# Side-chain changes in a nanobody against an excisionase family protein

How does a binder grip a surface that is partly greasy and partly crowded with positive charge? This site, on an excisionase family DNA-binding protein from Microbacteriaceae, set a helical face of small and nonpolar residues beside arginine-rich strands and a loop. Every structure and binding outcome below was computed by a prediction model, and none was measured.

Target sequence: MISTLEEARRSPVATLTLKEAGQILGINPRTVSGAIAAGEVPAVRFGRRVLIPRERFIAMLDGRTAVTR

Starting nanobody: QVQLVESGGGVVQPGRSLRLSCAASGSTSSIKVMGWYRQAPGKQRELVASISIIDSSTNYADSVKGRFTISRDNSKNTMYLQMNSLKPEDTAVYYCYAISLEELPDGTAYRDNYWGQGTQVTVSS

The two are predicted to dock like this:
């Protein structure tokens, strides 16, 4: 189970669970789901199913501005 | 399933106020956000205001900031939009919306979006 940002960077899996994102952020999964609904945490949809894309989540935490170099 | 019922729309003169209400019923325990969109004829639907059910934080479109206030009843899934200093530009159909997210055992969630039927607000002399 991923629980730190460094573990998330090394993960081969494309997504994070609500629990994993909560552990990284220091908040519970219910608060993560609220943040997803508010557009504060990145998510993608497959039908009704919602997933947290790992790379976008990491980018959010690395800074407010996405910088392409 | 969630049902959203709006009320409070109408015709008013510029500078006046209206208060919109939205009552949510049904399976409301997984609602995370409620808010208002509006759509004027020939324009795209735009966000007006939203409120988090989790922490009551709010977000407003720049065009309504300082004039409109979103709030909710702490004991109910009822949301309000107080619209002060109304302008002709505020004329639109106003839609209540809600976003639900239900956590699943596998660590993902189901998301559903719900919309009310809309209520007309007309600001005219």
């Amino acid at each position: 189970m991923i629980s730190t940002l460094e573990e998330a960077r090394r993960s081969p899996v494309a997504t994070l669970t609500l629990k994993e994102a909560g552990q990284i952020l220091g908040i519970n999964p219910r608060t993560v789901s609220g943040a997803i609904a508010a557009g504060e945490v990145p998510a993608v949809r497959f039908g009704r199913r919602v997933l947290i894309p790992r790379e976008r989540f990491i980018a959010m935490l690395d800074g407010r501005t996405a910088v392409t170099r | 399933q969630v049902q959203l019922v709006e009320s409070g729309g109408g015709v008013v003169q510029p500078g006046r106020s209206l208060r919109l209400s939205c009552a949510a019923s049904g399976s409301t325990s997984s609602i995370k956000v409620m808010g208002w969109y509006r759509q004027a004829p020939g324009k795209q639907r735009e966000l007006v205001a939203s409120i988090s059910i989790i922490d009551s934080s709010t977000n407003y479109a720049d065009s309504v900031k300082g004039r409109f206030t979103i709030s909710r009843d702490n004991s109910k899934n009822t949301m309000y939009l107080q619209m002060n200093s109304l302008k002709p530009e505020d004329t639109a159909v106003y839609y209540c919306y809600a976003i639900s997210l239900e956590e699943l055992p596998d660590g993902t969630a189901y998301r559903d979006n719900y919309w009310g039927q809309g209520t007309q607000v007309t600001v005219s002399s």

Numbering is sequential along each chain, with no antibody scheme applied. Changes always refer to the binder. Each variant was compared with the parent sequence, the best design up to that point, and replaced it only if predicted to bind better.

## 1. L101Y/A109Y

In the binder's CDR3, L101 lay against target S33, I36, A37 and V50, while A109 made a backbone hydrogen bond with target V50. Carrying L101Y/A109Y, the binder was predicted to be greatly impaired in binding relative to the parent sequence. It could not be placed reliably on the target. Two aromatic rings may have been too much for the space around V50.

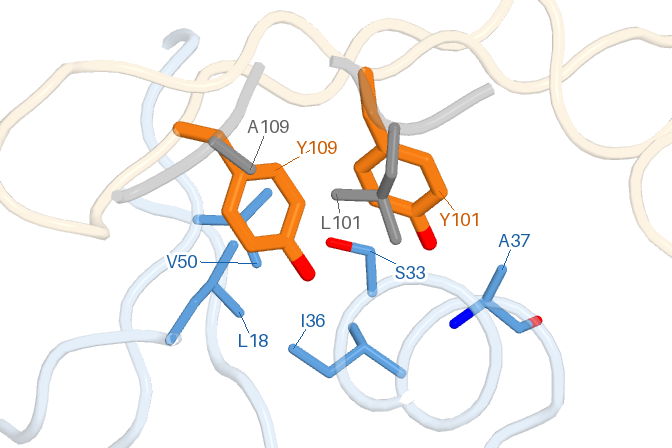
L101Y/A109Y near target S33, I36, A37 and V50, with old side chains in gray, new ones in orange and target residues in blue. In every panel, a dashed line is a polar contact in that particular model; the text counts only contacts that most of the models share.

## 2. V33F/A109I

V33, in CDR1, touched target A37 and A38, and A109 paired with the V50 backbone. Introducing V33F/A109I gave a steep decline in predicted binding. No dependable complex emerged. Both changes kept nonpolar character but added volume, which suggested crowding at one or both positions.

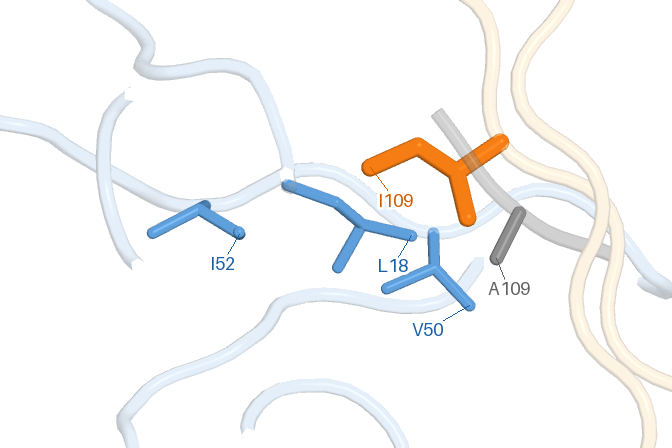
A109I beside target L18, V50 and I52.

## 3. E103K/D112L

Within CDR3, E103 rested against target L18, and D112 formed a salt bridge with target R48. E103K/D112L was expected to lower affinity sharply. The binding geometry became uncertain. Removing two negative charges and adding a positive one plausibly suited this arginine-rich site poorly.

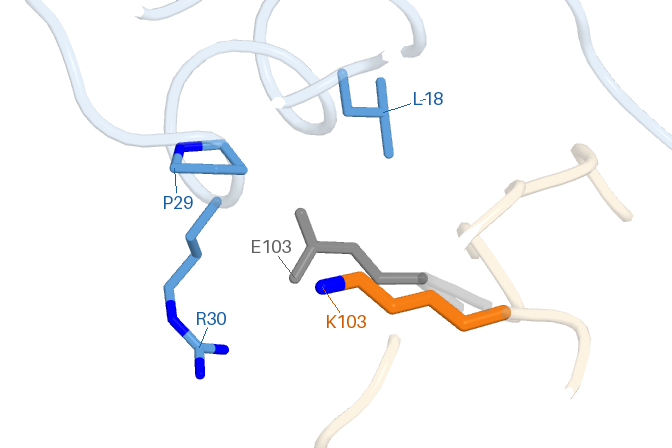
E103K overlaid on the parent's pose, near target L18, P29 and R30.

## 4. G107P/Y110D

The backbone of CDR3 residue G107 hydrogen-bonded to that of target L18, while Y110 lay along target R48 and R49. With G107P/Y110D, the binder was modelled as much weaker than the parent sequence, and its position was unresolved. Proline restricts the backbone and lacks an amide hydrogen, so it may have disturbed the L18 bond. Aspartate offered a complementary charge but gave up the ring's broad surface.

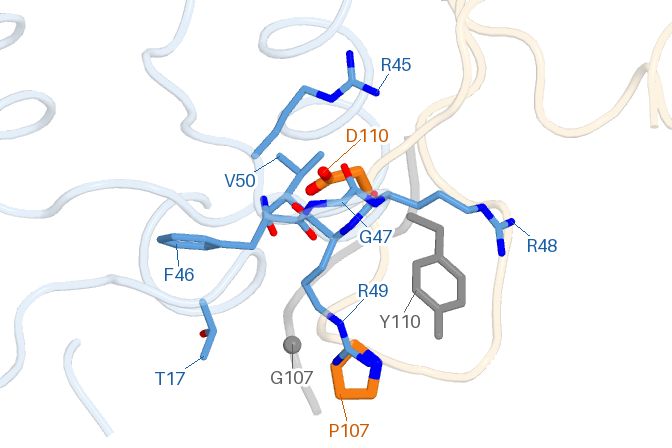
G107P/Y110D overlaid on the parent's pose, near target T17, R48 and R49.

## 5. V33P/I99T

V33 and CDR3 residue I99 both met target A37, with V33 also reaching A38. Making the V33P/I99T changes brought a large drop in computed binding. There was no trustworthy complex to inspect. Proline might have distorted CDR1, and threonine would have offered the target's alanine a smaller, more polar partner.

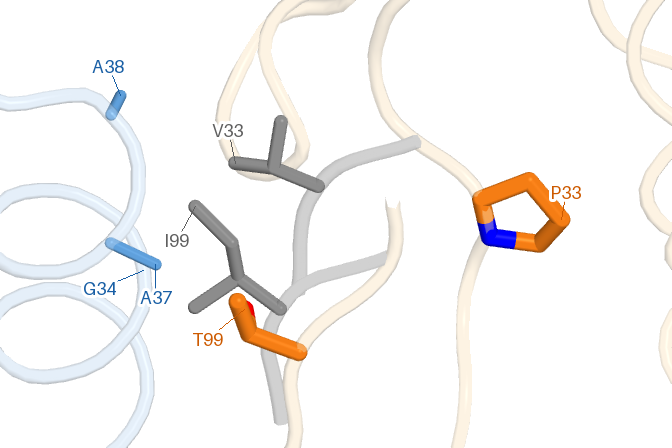
V33P/I99T overlaid on the parent's pose, beside target G34, A37 and A38.

## 6. L101W/E103P

L101 covered the target helix at S33, I36 and A37, and E103 touched target L18. L101W/E103P was expected to reduce affinity severely. The model found no convincing arrangement of the pair. Like tyrosine, tryptophan may have been too large at 101, although proline at 103 could also have bent the loop.

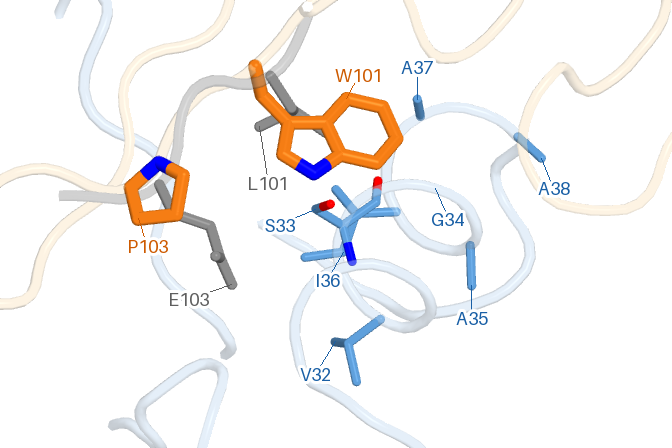
L101W/E103P overlaid on the parent's pose, along target V32 to A38.

## 7. V33S/A109E

V33 provided nonpolar contact with target A37 and A38, while A109 sat against the strand at target V50. Bearing V33S/A109E, the binder was predicted to fall far behind the parent sequence. Its placement was again unclear. Serine offered less nonpolar surface, and glutamate probably pushed both bulk and charge into hydrophobic surroundings.

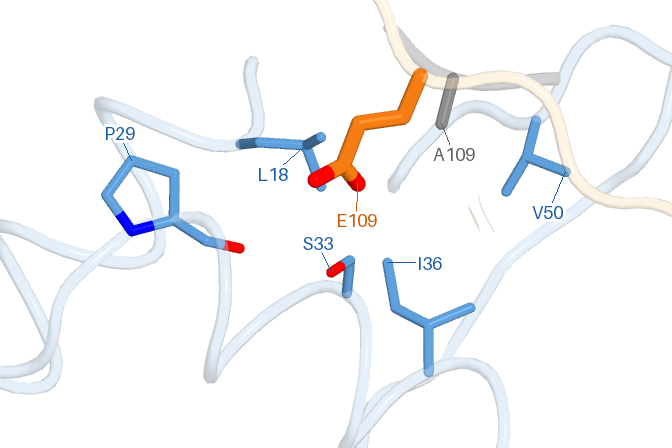
A109E overlaid on the parent's pose, near target L18, I36 and V50.

## 8. D106V/T108R

Both CDR3 residues engaged target R49, D106 through a salt bridge and T108 through a hydrogen bond. T108 also touched target L51. Introducing D106V/T108R led to a major loss of predicted binding, with no credible bound structure. The likely problem was that R49 lost its counter-charge and acquired a positive neighbour.

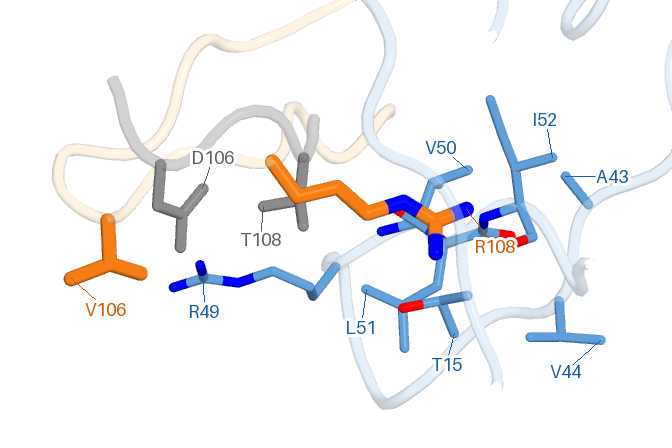
D106V/T108R overlaid on the parent's pose, near target R49, V50 and L51.

## 9. I54R/L104K

I54, in CDR2, leaned on target R30, and L104, in CDR3, on target R49. I54R/L104K was expected to lower affinity. The resulting contacts could not be read with confidence. Each change put a positive charge where a hydrocarbon side chain had met an arginine, so repulsion was a reasonable explanation.

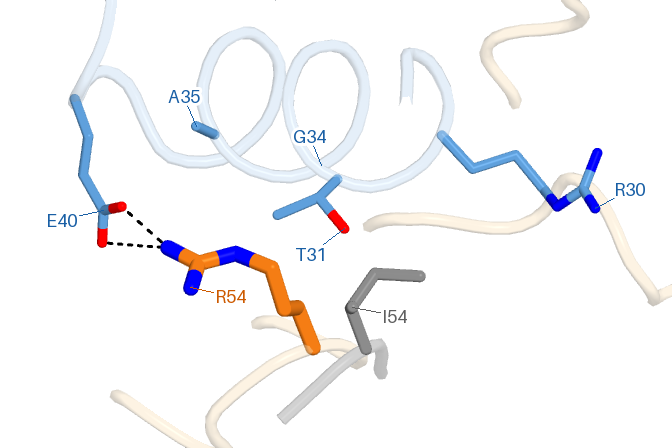
I54R near target R30, T31 and G34.

## 10. V33M/D112W

V33 met target A37 and A38, and D112 was paired with target R48. Carrying V33M/D112W, the binder was heavily impaired in predicted binding. It settled into no reliable position. Both D112 replacements had removed the salt bridge's acid, a possible cause, though the longer methionine might also have fitted poorly.

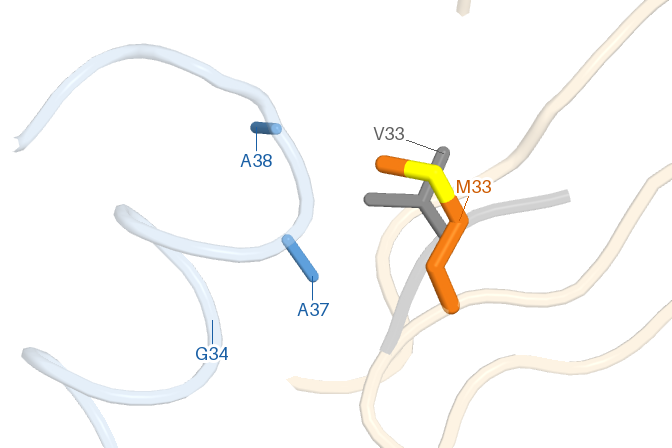
V33M beside target G34, A37 and A38.

## 11. I54L/A109G

I54 touched target R30, and A109 hydrogen-bonded to target V50 through its backbone. Introducing I54L/A109G produced an improvement in predicted binding, and this variant became the parent sequence.

L54 now lay against target T31 and G34, while G109 kept the V50 bond. Elsewhere, binder K32 lost its hydrogen bond to target S33, I99 left A37, Y110 left R49, and binder D55 approached the like-charged target E40. These contacts did not explain the gain. Glycine may have eased a tight fit, consistent with the results for larger residues at 109, but leucine could equally have contributed.

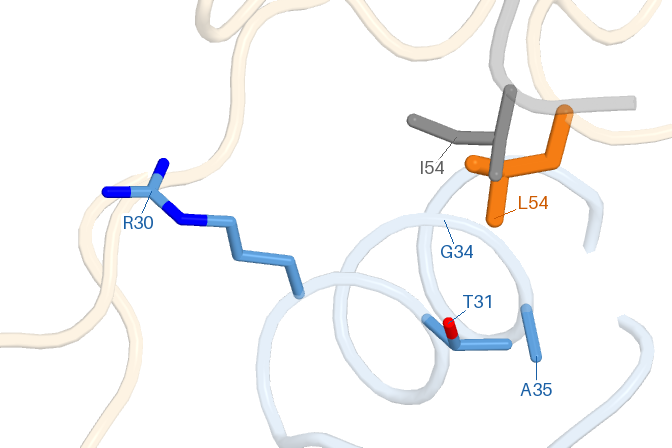
I54L near target R30, T31 and G34.

## 12. D106W/G109L

D106 held its salt bridge with target R49, and G109 paired with the V50 backbone. D106W/G109L was expected to cut affinity drastically. No well-defined complex was obtained. The variant combined two suspected liabilities, loss of the acid at 106 and bulk at 109, and their effects could not be separated.

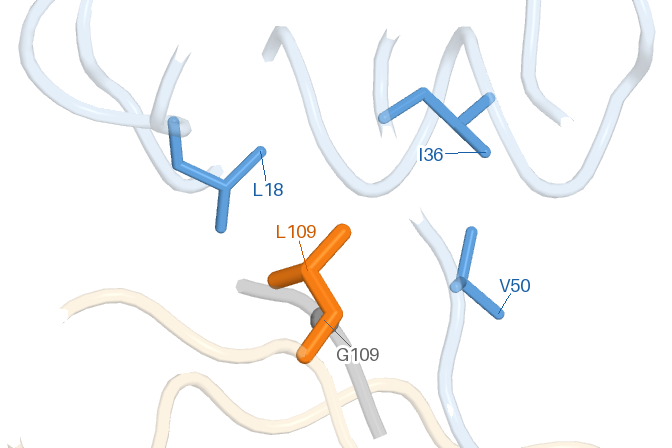
G109L beside target L18, I36 and V50.

## 13. L101S/Y110E

In this parent, L101 contacted target S33, I36 and A37, and Y110 touched target R48. With L101S/Y110E, the binder was modelled as far weaker, and its orientation was uncertain. Serine probably left the helix poorly covered. Both acids tried at 110 had now appeared in weaker variants, hinting that opposite charge could not replace the ring.

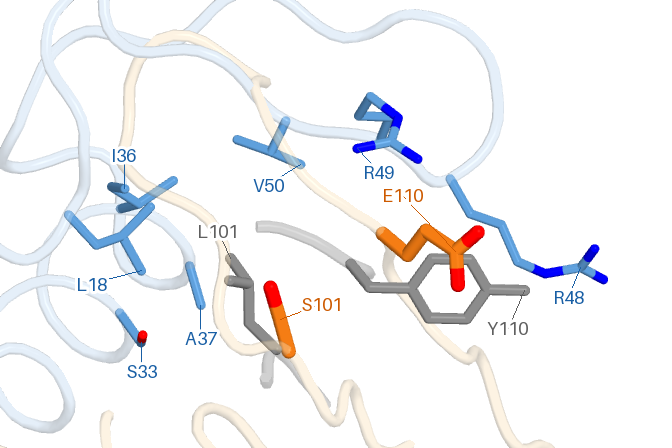
L101S/Y110E overlaid on the parent's pose, near target I36, A37, R48 and R49.

## 14. N113D

N113, late in CDR3, had no consistent contact with the target. Introducing N113D gave a rise in predicted binding, and the change was carried forward.

D113 formed a salt bridge with target R45. Because it was made alone, this change could be credited with the gain. Aspartate is nearly the same shape as asparagine, so it probably added attraction without demanding more room.

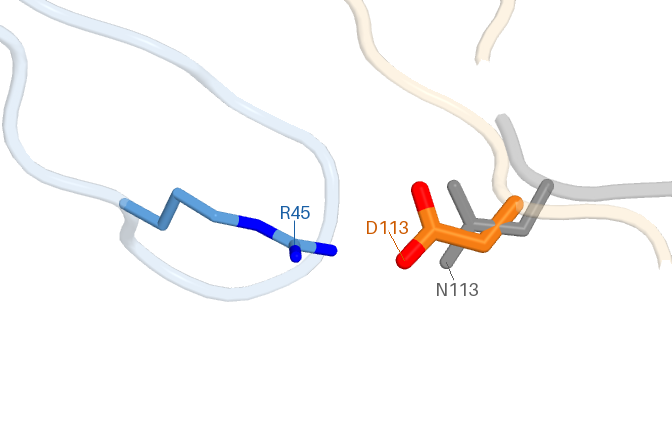
N113D beside target R45.

## 15. T108G/R111G

T108 hydrogen-bonded to target R49 and touched L51. R111, also in CDR3, lay against target V50 and the like-charged R45, and its backbone bonded to that of R48. T108G/R111G was expected to weaken affinity.

G108 only grazed target T17, L18 and R49. G111 kept the R48 bond and made a backbone hydrogen bond to R45. Binder L101 reached V50, and E103 moved from L18 to R30 and S33. Lost side-chain packing, perhaps with added loop flexibility, seemed to outweigh any relief from repulsion.

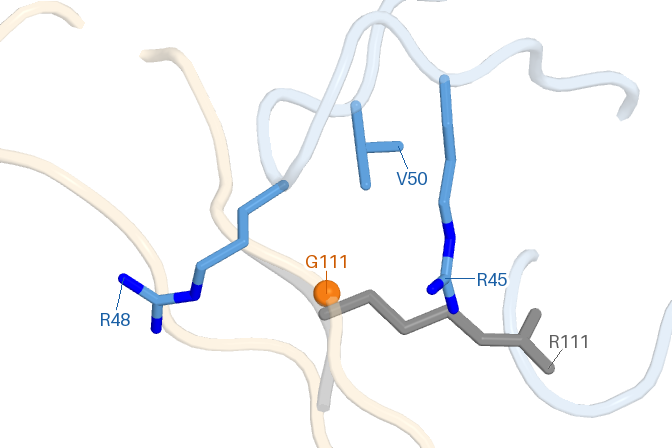
R111G near target R45, R48 and V50.

## 16. L101I/R111W

L101 sat on target S33, I36 and A37, while R111 touched target V50 and R45 and bonded to the R48 backbone. Carrying L101I/R111W, the binder was improved in predicted binding, and it became the parent sequence.

I101 preserved the helix contacts. W111 kept the R45, V50 and R48 interactions and extended to target I36 and A37. The indole plausibly removed repulsion while adding nonpolar cover, although its effect was not isolated from that of I101. Binder V33 lost A38, and E103 again exchanged L18 for R30 and a hydrogen bond to S33. That shift had also occurred in the weaker variant 15, so it was no guarantee of a gain.

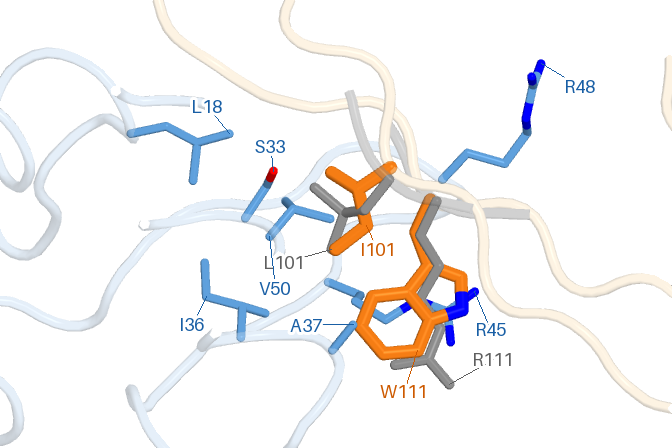
L101I/R111W near target S33, I36, A37, R45 and V50.

## 17. I99F/Y110R

In this parent, I99 touched target A37, and Y110 lay along target R48 and R49. Introducing I99F/Y110R brought a decline in predicted binding.

F99 still met A37, but binder V33 and I101 no longer did, and R110 merely brushed R48. E103 returned from R30 to L18, and L54 gained target G34. Phenylalanine may have displaced its neighbours, while arginine traded the ring's contacts for a charge matching the target's.

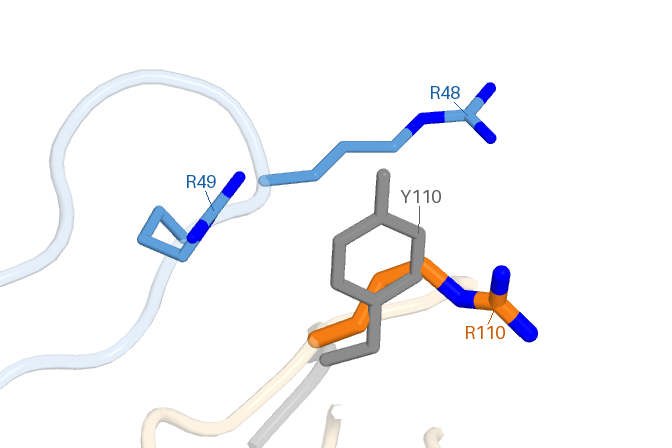
Y110R beside target R48 and R49.

## What this target wants from a binder

The best design was variant 16, which carried I54L/L101I/A109G/R111W/N113D. It was predicted to bind far better than the starting nanobody, with moderate confidence in the modelled interface.

Final sequence: QVQLVESGGGVVQPGRSLRLSCAASGSTSSIKVMGWYRQAPGKQRELVASISILDSSTNYADSVKGRFTISRDNSKNTMYLQMNSLKPEDTAVYYCYAISIEELPDGTGYWDDYWGQGTQVTVSS

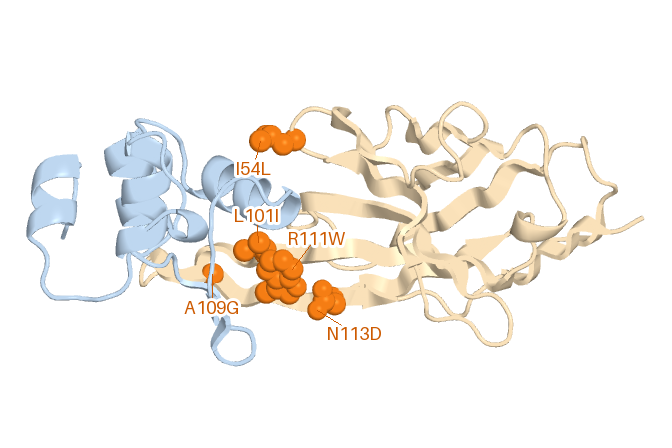
The whole final complex, with the target in pale blue, the binder in pale orange and side chains that differ from the start as orange spheres.

CDR3 carried most of the interface. The predictions favored acids facing the target's arginines: D106 at R49, D112 at R48 and D113 at R45. They also favored keeping the backbone bonds from G107, G109 and W111, with T108 and the Y110 ring lying against R49.

Over the target helix, the preferred residues were moderately sized and aliphatic: V33, L54, I99 and leucine or isoleucine at 101. Binder K32 and E103 supplied hydrogen bonds to target S33. Tryptophan suited position 111, where it spanned helix and strand.

The predictions disfavored anything larger than alanine at 109, aromatic or small polar residues at 101, prolines at the contact positions tried, removal of acids and new positive charges near the arginines. Only N113D was tested alone, so the other preferences remained inferences from paired changes.